Client: The target ends in a tryptophan, on a loop beside a largely helical binding site. It is an AbrB/MazE/SpoVT family DNA-binding domain-containing protein from Fusobacterium.

Target sequence: MEKRKLNIQFAKSGSGSRTTRITLPVSFIDKLGVTEDNREVNVILVNNKIIITKEEYKMTREDLYNEYKGWRNQMEEFLEDGTIDSMGGSVDCGEGAVREDFTAWAHLDEISFEEMFELEKRYNDEFDKETW

Starting binder: MSEEEQLKLVKSILEIHVMQQKSVIKYAIKRGKSEEEIMEIVKDFFDKIEAYLKEYAKDYPGIDVEEIVREAREKFEKFVRKKIRER

A model of the two together, with the target as the first chain:
């Protein structure tokens, strides 16, 4: 692990809009494989962290669960107030449903059913301990 | 893909949907829906997921989707009737 303390620089553009800037250490950039000819990186804000990667970002298990919990809590609220009367998914995007499923919520291309099962089981263990 | 792997997927798909359906039934009970209305919701759910799983596993005739779904349906129906009685 390499660690640096850096300052975010705040400024205003000519239009009065706020801008921010940070100068990253060259050694960090070199380790990411960023070059002057291949400069594009992914910049992602998740769980109060900014992540800069050359590769497509994959959530940690904790980040993924926090997204699932947020979606699941929203579904509980919609079920409770009657906005929807069924859980999401392709078979149940009927007339009473908000068109939301977890992958759209989390901006994921796809999630395996095994992964989704583990997330739902964890949610149930935390918030609904009834077995069936 | 092997039959064994497909069987695991069929069971995982069923299990996650059943766990999520507990929330649907919870609020149907809280809203005061009748047992008849709630059991119809349960029937429609299992009919839909069975149809989906039959298509999903159509190339694997060794997987008895009807039996897998029937077992889960019976367990879930007992759970739901218990929750309605406890209302």
């Amino acid at each position: 692990m390499e660690k640096r303390k850096l300052n975010i620089q705040f400024a205003k553009s000519g239009s009065g809009s706020r801008t921010t800037r940070i100068t990253l250490p060259v050694s960090f950039i070199d380790k990411l494989g960023v070059t002057e000819d291949n400069r594009e990186v992914n910049v992602i804000l998740v769980n109060n962290k900014i992540i800069i990667t050359k590769e497509e970002y994959k959530m940690t298990r904790e980040d993924l669960y926090n997204e699932y919990k947020g979606w699941r809590n929203q579904m509980e609220e919609f079920l409770e107030d009657g906005t929807i009367d069924s859980m999401g998914g392709s078979v149940d995007c009927g007339e009473g449903a908000v068109r939301e499923d977890f992958t759209a919520w989390a901006h994921l291309d796809e999630i395996s059913f095994e992964e989704m099962f583990e997330l739902e089981k964890r949610y149930n263990d935390e918030f609904d301990k009834e077995t069936w | 893909m092997s039959e064994e792997e497909q069987l695991k997927l069929v069971k995982s798909i069923l299990e996650i949907h059943v766990m999520q359906q507990k929330s649907v039934i919870k609020y149907a009970i809280k809203r005061g829906k009748s047992e008849e209305e709630i059991m119809e919701i349960v029937k429609d759910f299992f009919d839909k997921i069975e149809a989906y799983l039959k298509e999903y596993a159509k190339d694997y005739p060794g997987i008895d989707v009807e039996e897998i779904v029937r077992e889960a349906r019976e367990k879930f129906e007992k759970f739901v009737r218990k929750k309605i009685r406890e209302r």

Consultant: That tryptophan is W132, and the binder's first and third helices both reach it. The first helix also crosses the target's F113, F117, L79 and M87, among several glutamates. These structures and all binding outcomes are computed, with no experiment behind them.

Client: Each candidate makes replacements in the incumbent, the best binder so far. What does M19H/K48F do?

Consultant: It comes out behind in the prediction. In the first helix, M19 lies against the target's F117, E120 and K121. Histidine keeps E120 and hydrogen-bonds to N124, but leaves the other two. F48, in the second helix, meets target V91. The lost nonpolar cover may outweigh these gains.

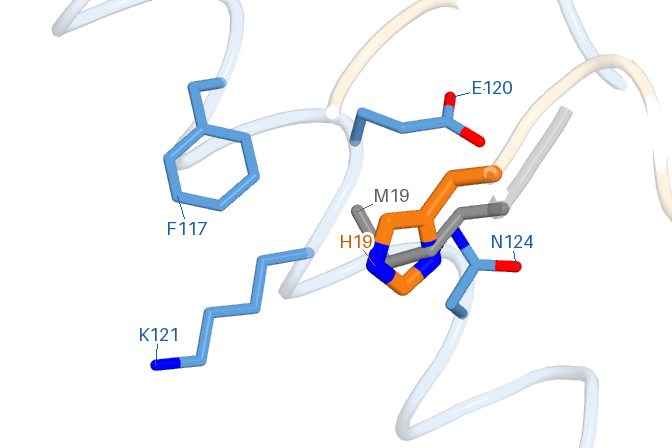
M19H near target F117, E120, K121 and N124, with the old side chain gray, the new one orange and target residues blue. Dashes in these pictures mark polar contacts in a single prediction; a bond that most other predictions lack is treated as absent in the text.

Client: And K48M/K75L?

Consultant: Predicted affinity holds level. K48 only grazes the target's V91 and D92, and methionine finds no lasting partner. Leucine gives up the contact between third-helix K75 and target W132. Neither lysine seems essential, and the incumbent stays.

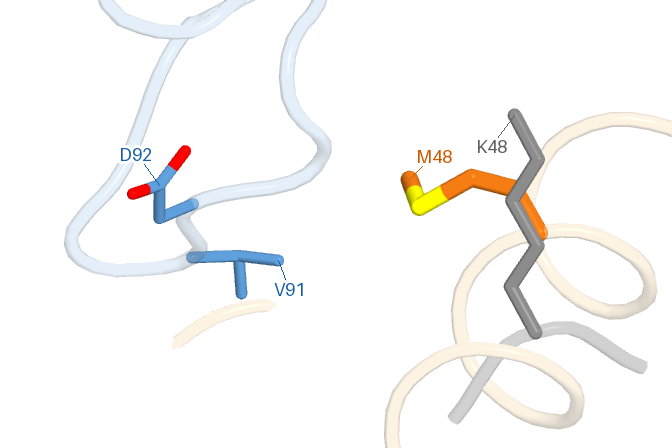
K48M with target V91 and D92.

Client: How does R31K/F76K fare?

Consultant: It is predicted to bind more weakly. The backbone hydrogen bond from binder position 31 moves from target E80 to L79. K76 still meets target W132, adding a backbone bond, but lacks phenylalanine's ring. Binder V24 also loses target M87. Either replacement could be responsible.

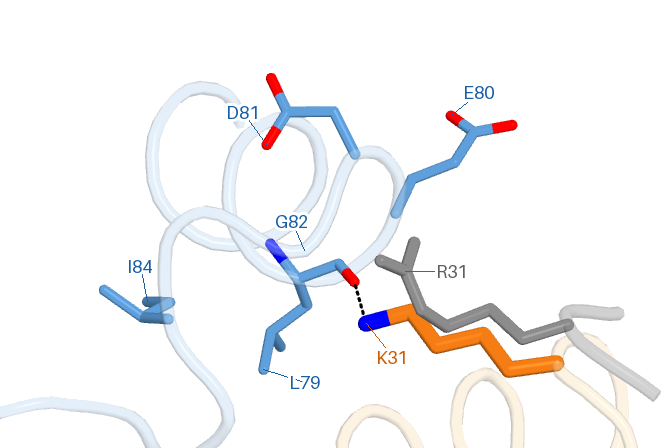
R31K with target L79, E80 and G82.

Client: What about I16S/K26R?

Consultant: Predicted affinity falls. Binder I16 rests against the target's M116, F117 and E120. Serine hydrogen-bonds to E120 but loses M116, probably leaving a greasy patch underfilled. R26 preserves the salt bridge to target E76 and reaches T131 and W132.

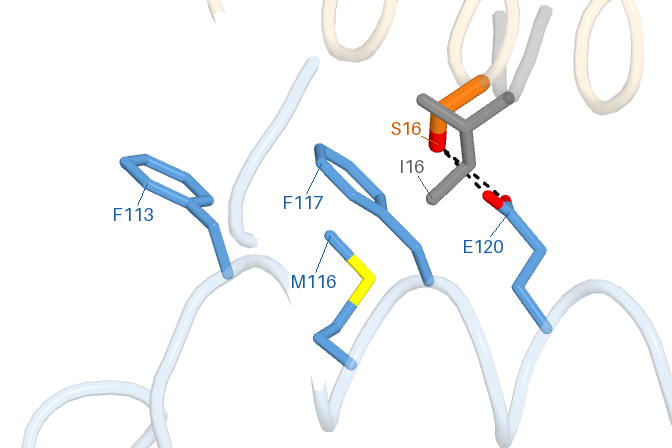
I16S with target F113, M116, F117 and E120.

Client: And I16S/R31H?

Consultant: This is expected to be a weaker binder. Serine retains only a hydrogen bond to target E120, while binder I13, E15 and M19 lose their contacts with target F113 or F117. H31 keeps the backbone bond to target E80. Both serine candidates shed nonpolar contact, which casts suspicion on S16.

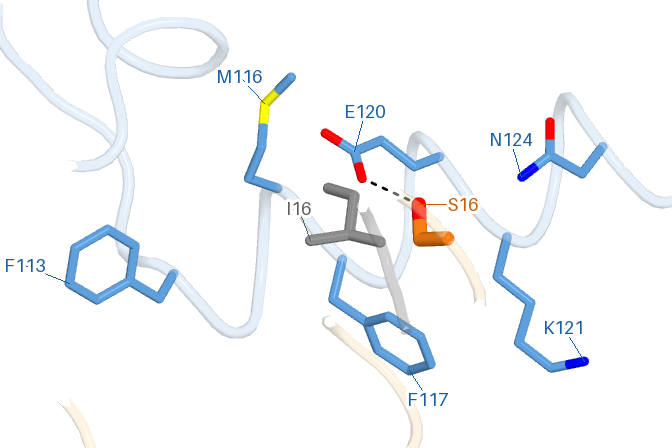
I16S with target M116, F117, E120 and K121.

Client: What happens with S23F/F76Y?

Consultant: It is predicted to bind worse. Binder S23 hydrogen-bonds to the target's R72 and E76. Phenylalanine touches both but cannot make those bonds, and binder K26 loses its salt bridge to E76. Tyrosine keeps the contact with target W132, so crowding at the polar spot is the likelier cause.

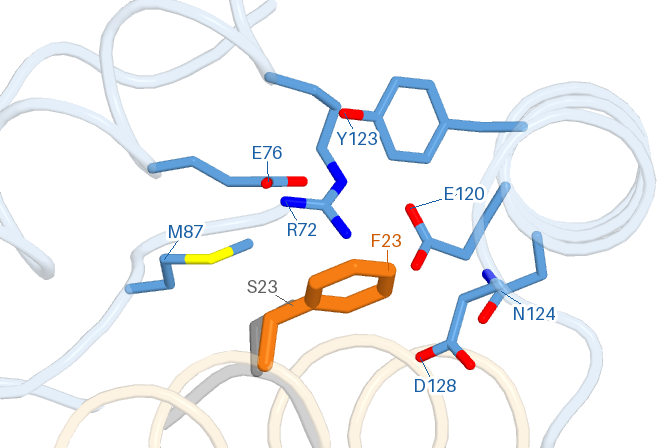
S23F with target R72, E76, Y123 and D128.

Client: How about R31H/Y52Q?

Consultant: It comes out ahead in the prediction and becomes the incumbent. H31 keeps the backbone bond to target E80 and now also nestles against that residue. In the second helix, Y52 has no lasting partner, whereas glutamine reaches S90 in a target loop. Both additions may help, and neither is tested alone.

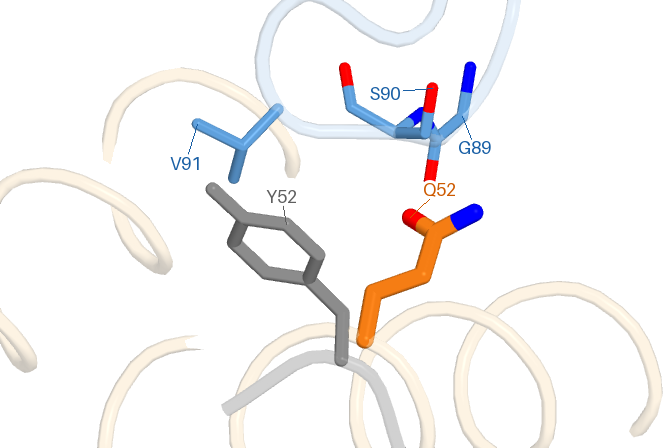
Y52Q with target G89, S90 and V91.

Client: From there, H17T/Y27H?

Consultant: Predicted affinity drops. Binder position 17 swaps target V91 for E95. Y27 hydrogen-bonds to target E76 and lies over L79 and E80; histidine largely preserves this and adds bonds to E80. However, binder K26 leaves E76 for target D128 and E130. The contacts point to no clear cause.

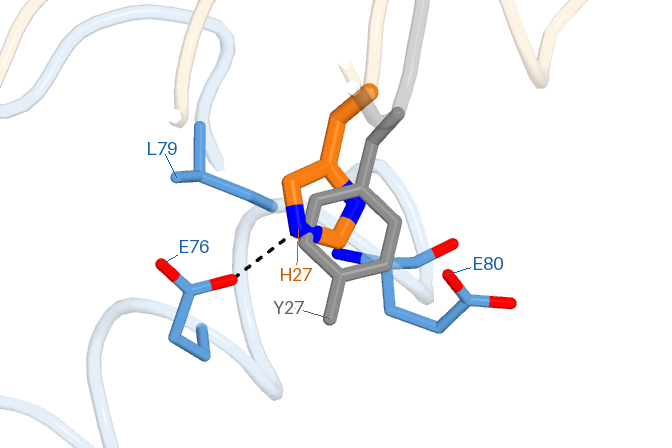
Y27H with target E76, L79 and E80.

Client: What of E15L/S23K?

Consultant: It is predicted to bind far worse, and no reliable bound arrangement emerges. In the incumbent, E15 touches target F117 and S23 bonds to target R72 and E76. A long, positive lysine may fit poorly beside that arginine, though losing the glutamate could matter too.

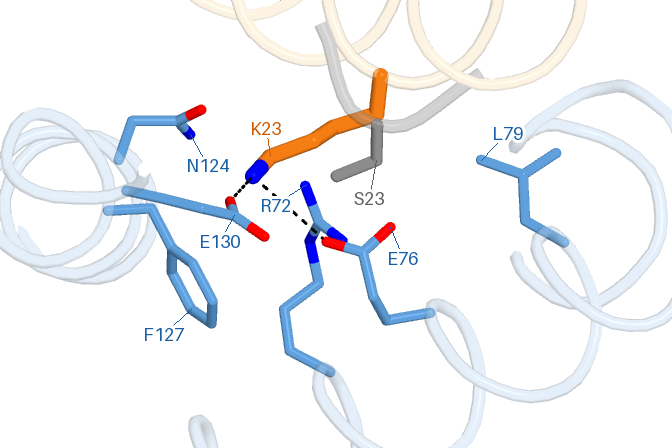
S23K with target R72, E76 and L79.

Client: And V24N/K75D?

Consultant: The prediction puts it behind. Binder V24 sits among the target's L79, S86 and M87. Asparagine bonds to the M87 backbone but gives up the nonpolar contacts with L79 and M87. Binder position 75 stays clear of the target either way, suggesting that this hollow prefers valine's hydrocarbon.

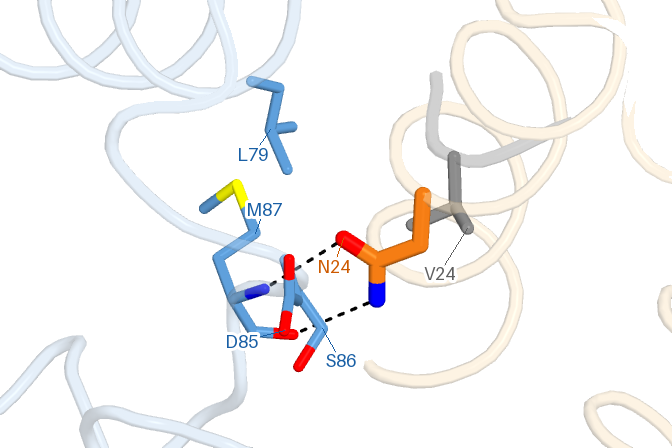
V24N with target L79, S86 and M87.

Client: What does I13R/Y56K give?

Consultant: Predicted affinity falls sharply. Binder I13 touches the target's V91 and F113, while arginine keeps only F113. Position 56 has no lasting target contact before or after. A charge in nonpolar surroundings may be costly, but the small contact change hardly explains so large a fall.

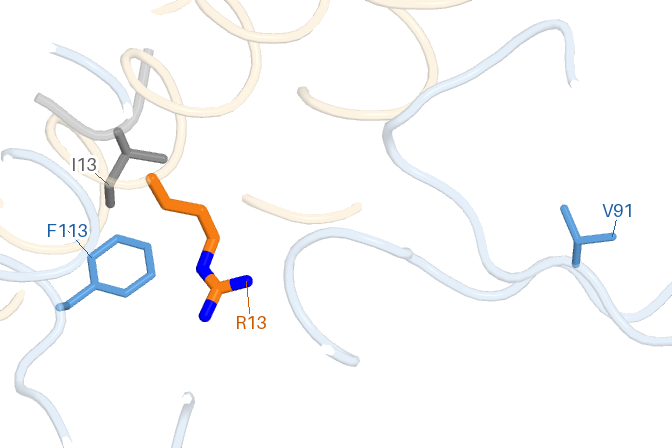
I13R with target V91 and F113.

Client: And E15V/K75L?

Consultant: This is expected to be a much weaker binder. Valine still touches target F117, but the binder shifts and its K22 loses a salt bridge to target D128. L75 makes no lasting contact and is tolerated alongside K48M, so suspicion falls on V15. Valine suits helices poorly, and it removes a charge near target K121.

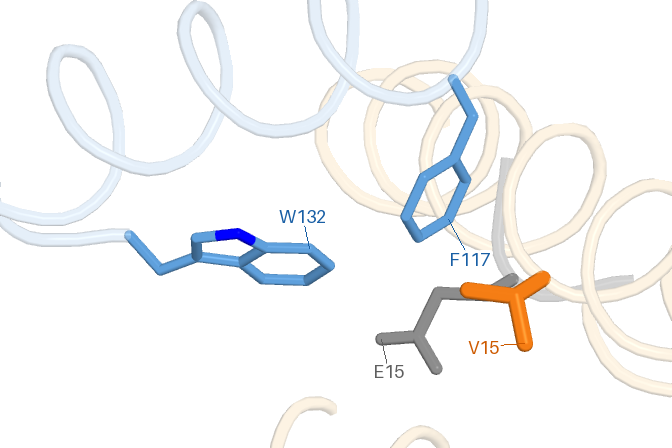
E15V with target F117 and W132.

Client: How does V24K/K83M do?

Consultant: It comes out far behind in the prediction, without a dependable binding position. Lysine puts a charge where valine meets target L79 and M87, while methionine cannot make binder K83's salt bridge to target E130. The first change echoes the asparagine result, but either could contribute.

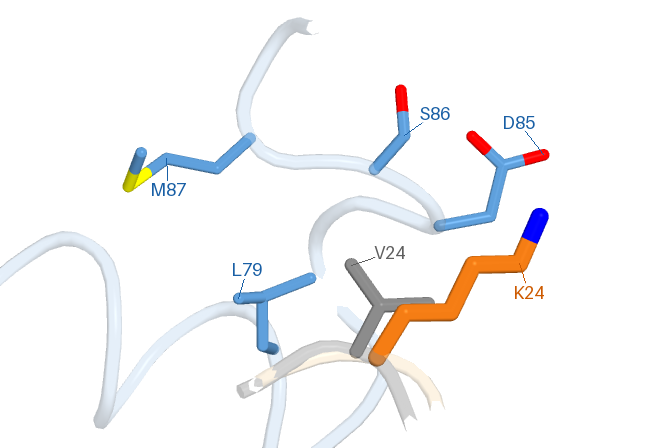
V24K with target L79, S86 and M87.

Client: What about I16F/H17N?

Consultant: It is predicted to bind more tightly and takes over as incumbent. Phenylalanine keeps isoleucine's contacts with target M116 and F117 and extends to V98, F113 and E120. N17 only brushes target V91, which histidine rests against. The ring plausibly fills the hydrophobic pocket better.

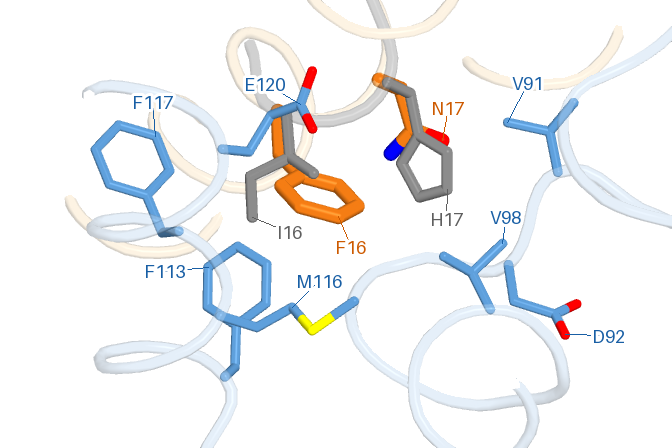
I16F/H17N with target V91, V98, F113, M116, F117 and E120.

Client: Then F16W/F79Y?

Consultant: Predicted affinity falls. Tryptophan keeps the pocket contacts and adds target C93, but binder Q20 loses its hydrogen bond to target E120. Y79, in the third helix, stays against target W132 and bonds to D128. The larger ring at 16 may crowd its neighbour, though tyrosine cannot be cleared.

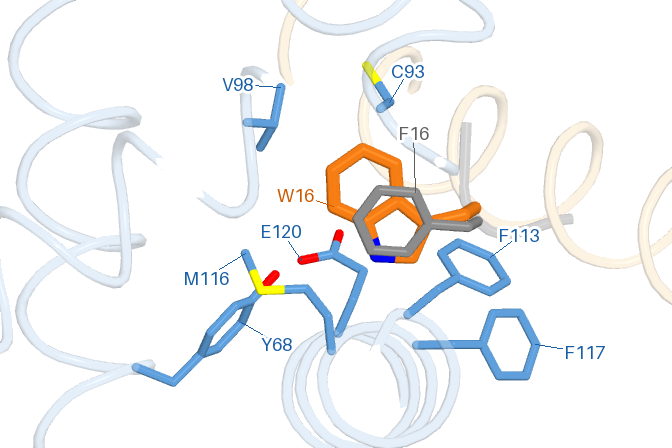
F16W with target C93, V98, F113, M116, F117 and E120.

Client: And N17H/K83F?

Consultant: The prediction is about even, so the incumbent stays. Histidine regains target V91, and F83 adds target T131 to lysine's contact with W132. Since restoring H17 has no evident cost here, F16 probably accounts for the earlier gain.

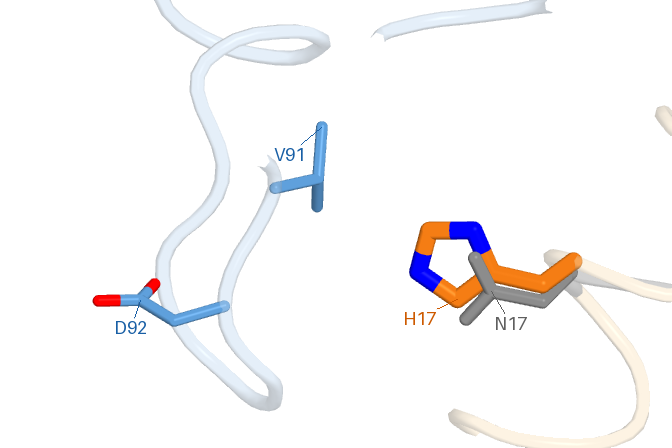
N17H with target V91 and D92.

Client: What does I13L/Q20M change?

Consultant: Predicted affinity barely moves, leaving the incumbent in place. Leucine keeps target F113 and trades C93 for V91. Methionine gives up glutamine's hydrogen bond to target E120 but reaches W71 and V98. Added nonpolar contact may offset the missing bond.

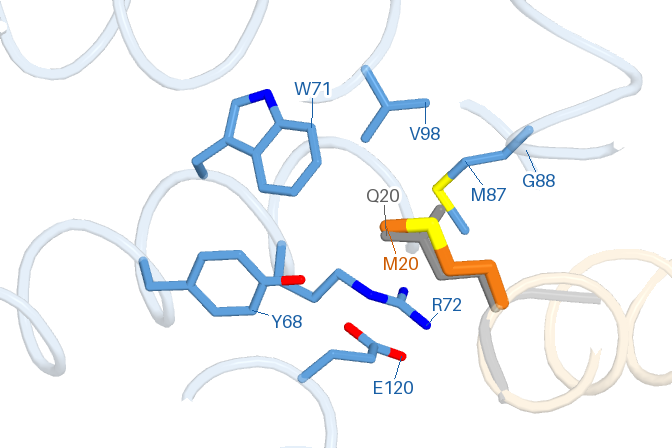
Q20M with target W71, M87, V98 and E120.

Client: And Y27H/F79L?

Consultant: It is predicted to bind about as well, and the incumbent remains. H27 keeps the hydrogen bond to target E76 and the contacts with L79 and E80. The binder's new leucine still meets target W132. Histidine at 27 is therefore tolerable here, and may not explain the H17T/Y27H result.

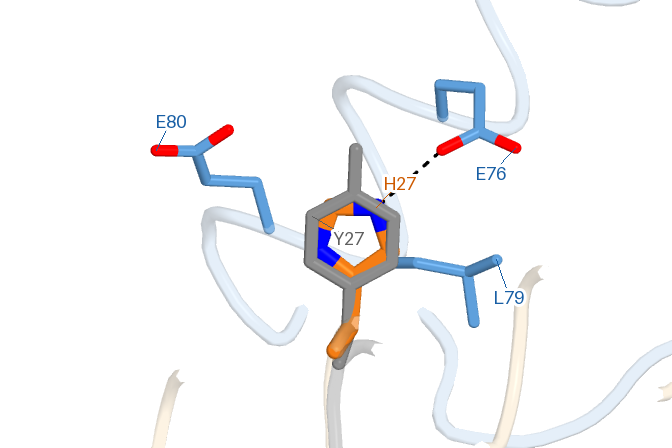
Y27H with target E76, L79 and E80.

Client: Which design stands best overall?

Consultant: The one carrying I16F/H17N/R31H/Y52Q. It is predicted to bind far better than the start, with a confidently modelled interface.

Final binder: MSEEEQLKLVKSILEFNVMQQKSVIKYAIKHGKSEEEIMEIVKDFFDKIEAQLKEYAKDYPGIDVEEIVREAREKFEKFVRKKIRER

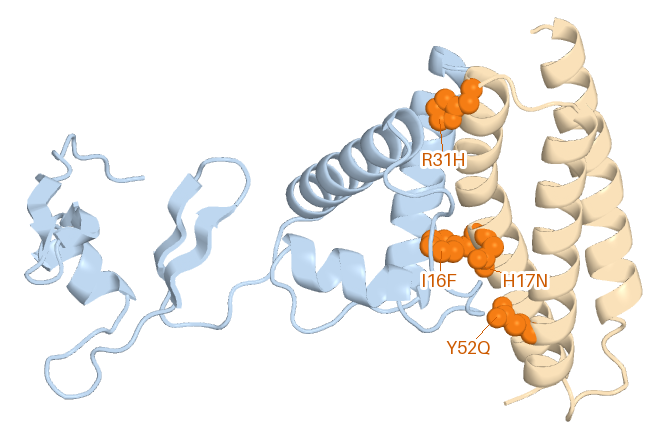
The whole final complex, with the target pale blue, the binder pale orange and side chains that differ from the start as orange spheres.

Client: So what does this target want from a binder?

Consultant: The predictions favor a first helix that matches alternating greasy and polar patches, although paired replacements make individual credit uncertain. Binder position 16 suits phenylalanine, in the pocket lined by target V98, F113, M116 and F117. Around it, they favor isoleucine or leucine at 13 and methionine at 19, with valine at 24 against target L79 and M87.

On the polar side, they favor binder E15 near target K121, a small S23 bonding to target R72 and E76, and K26 bridging to that same glutamate. Glutamine or methionine serves at 20, and tyrosine or sometimes histidine at 27. Binder H31 against target E80, together with Q52 at the target's S90–V91 loop, adds support. The third helix covers target W132 and tolerates several side chains at 79 and 83.

The predictions argue against charge at binder positions 13 and 24, asparagine at 24, serine or possibly tryptophan at 16, bulk at 23, and nonpolar substitutes for E15. An extra hydrogen bond seldom appears to repay the loss of a snug nonpolar contact.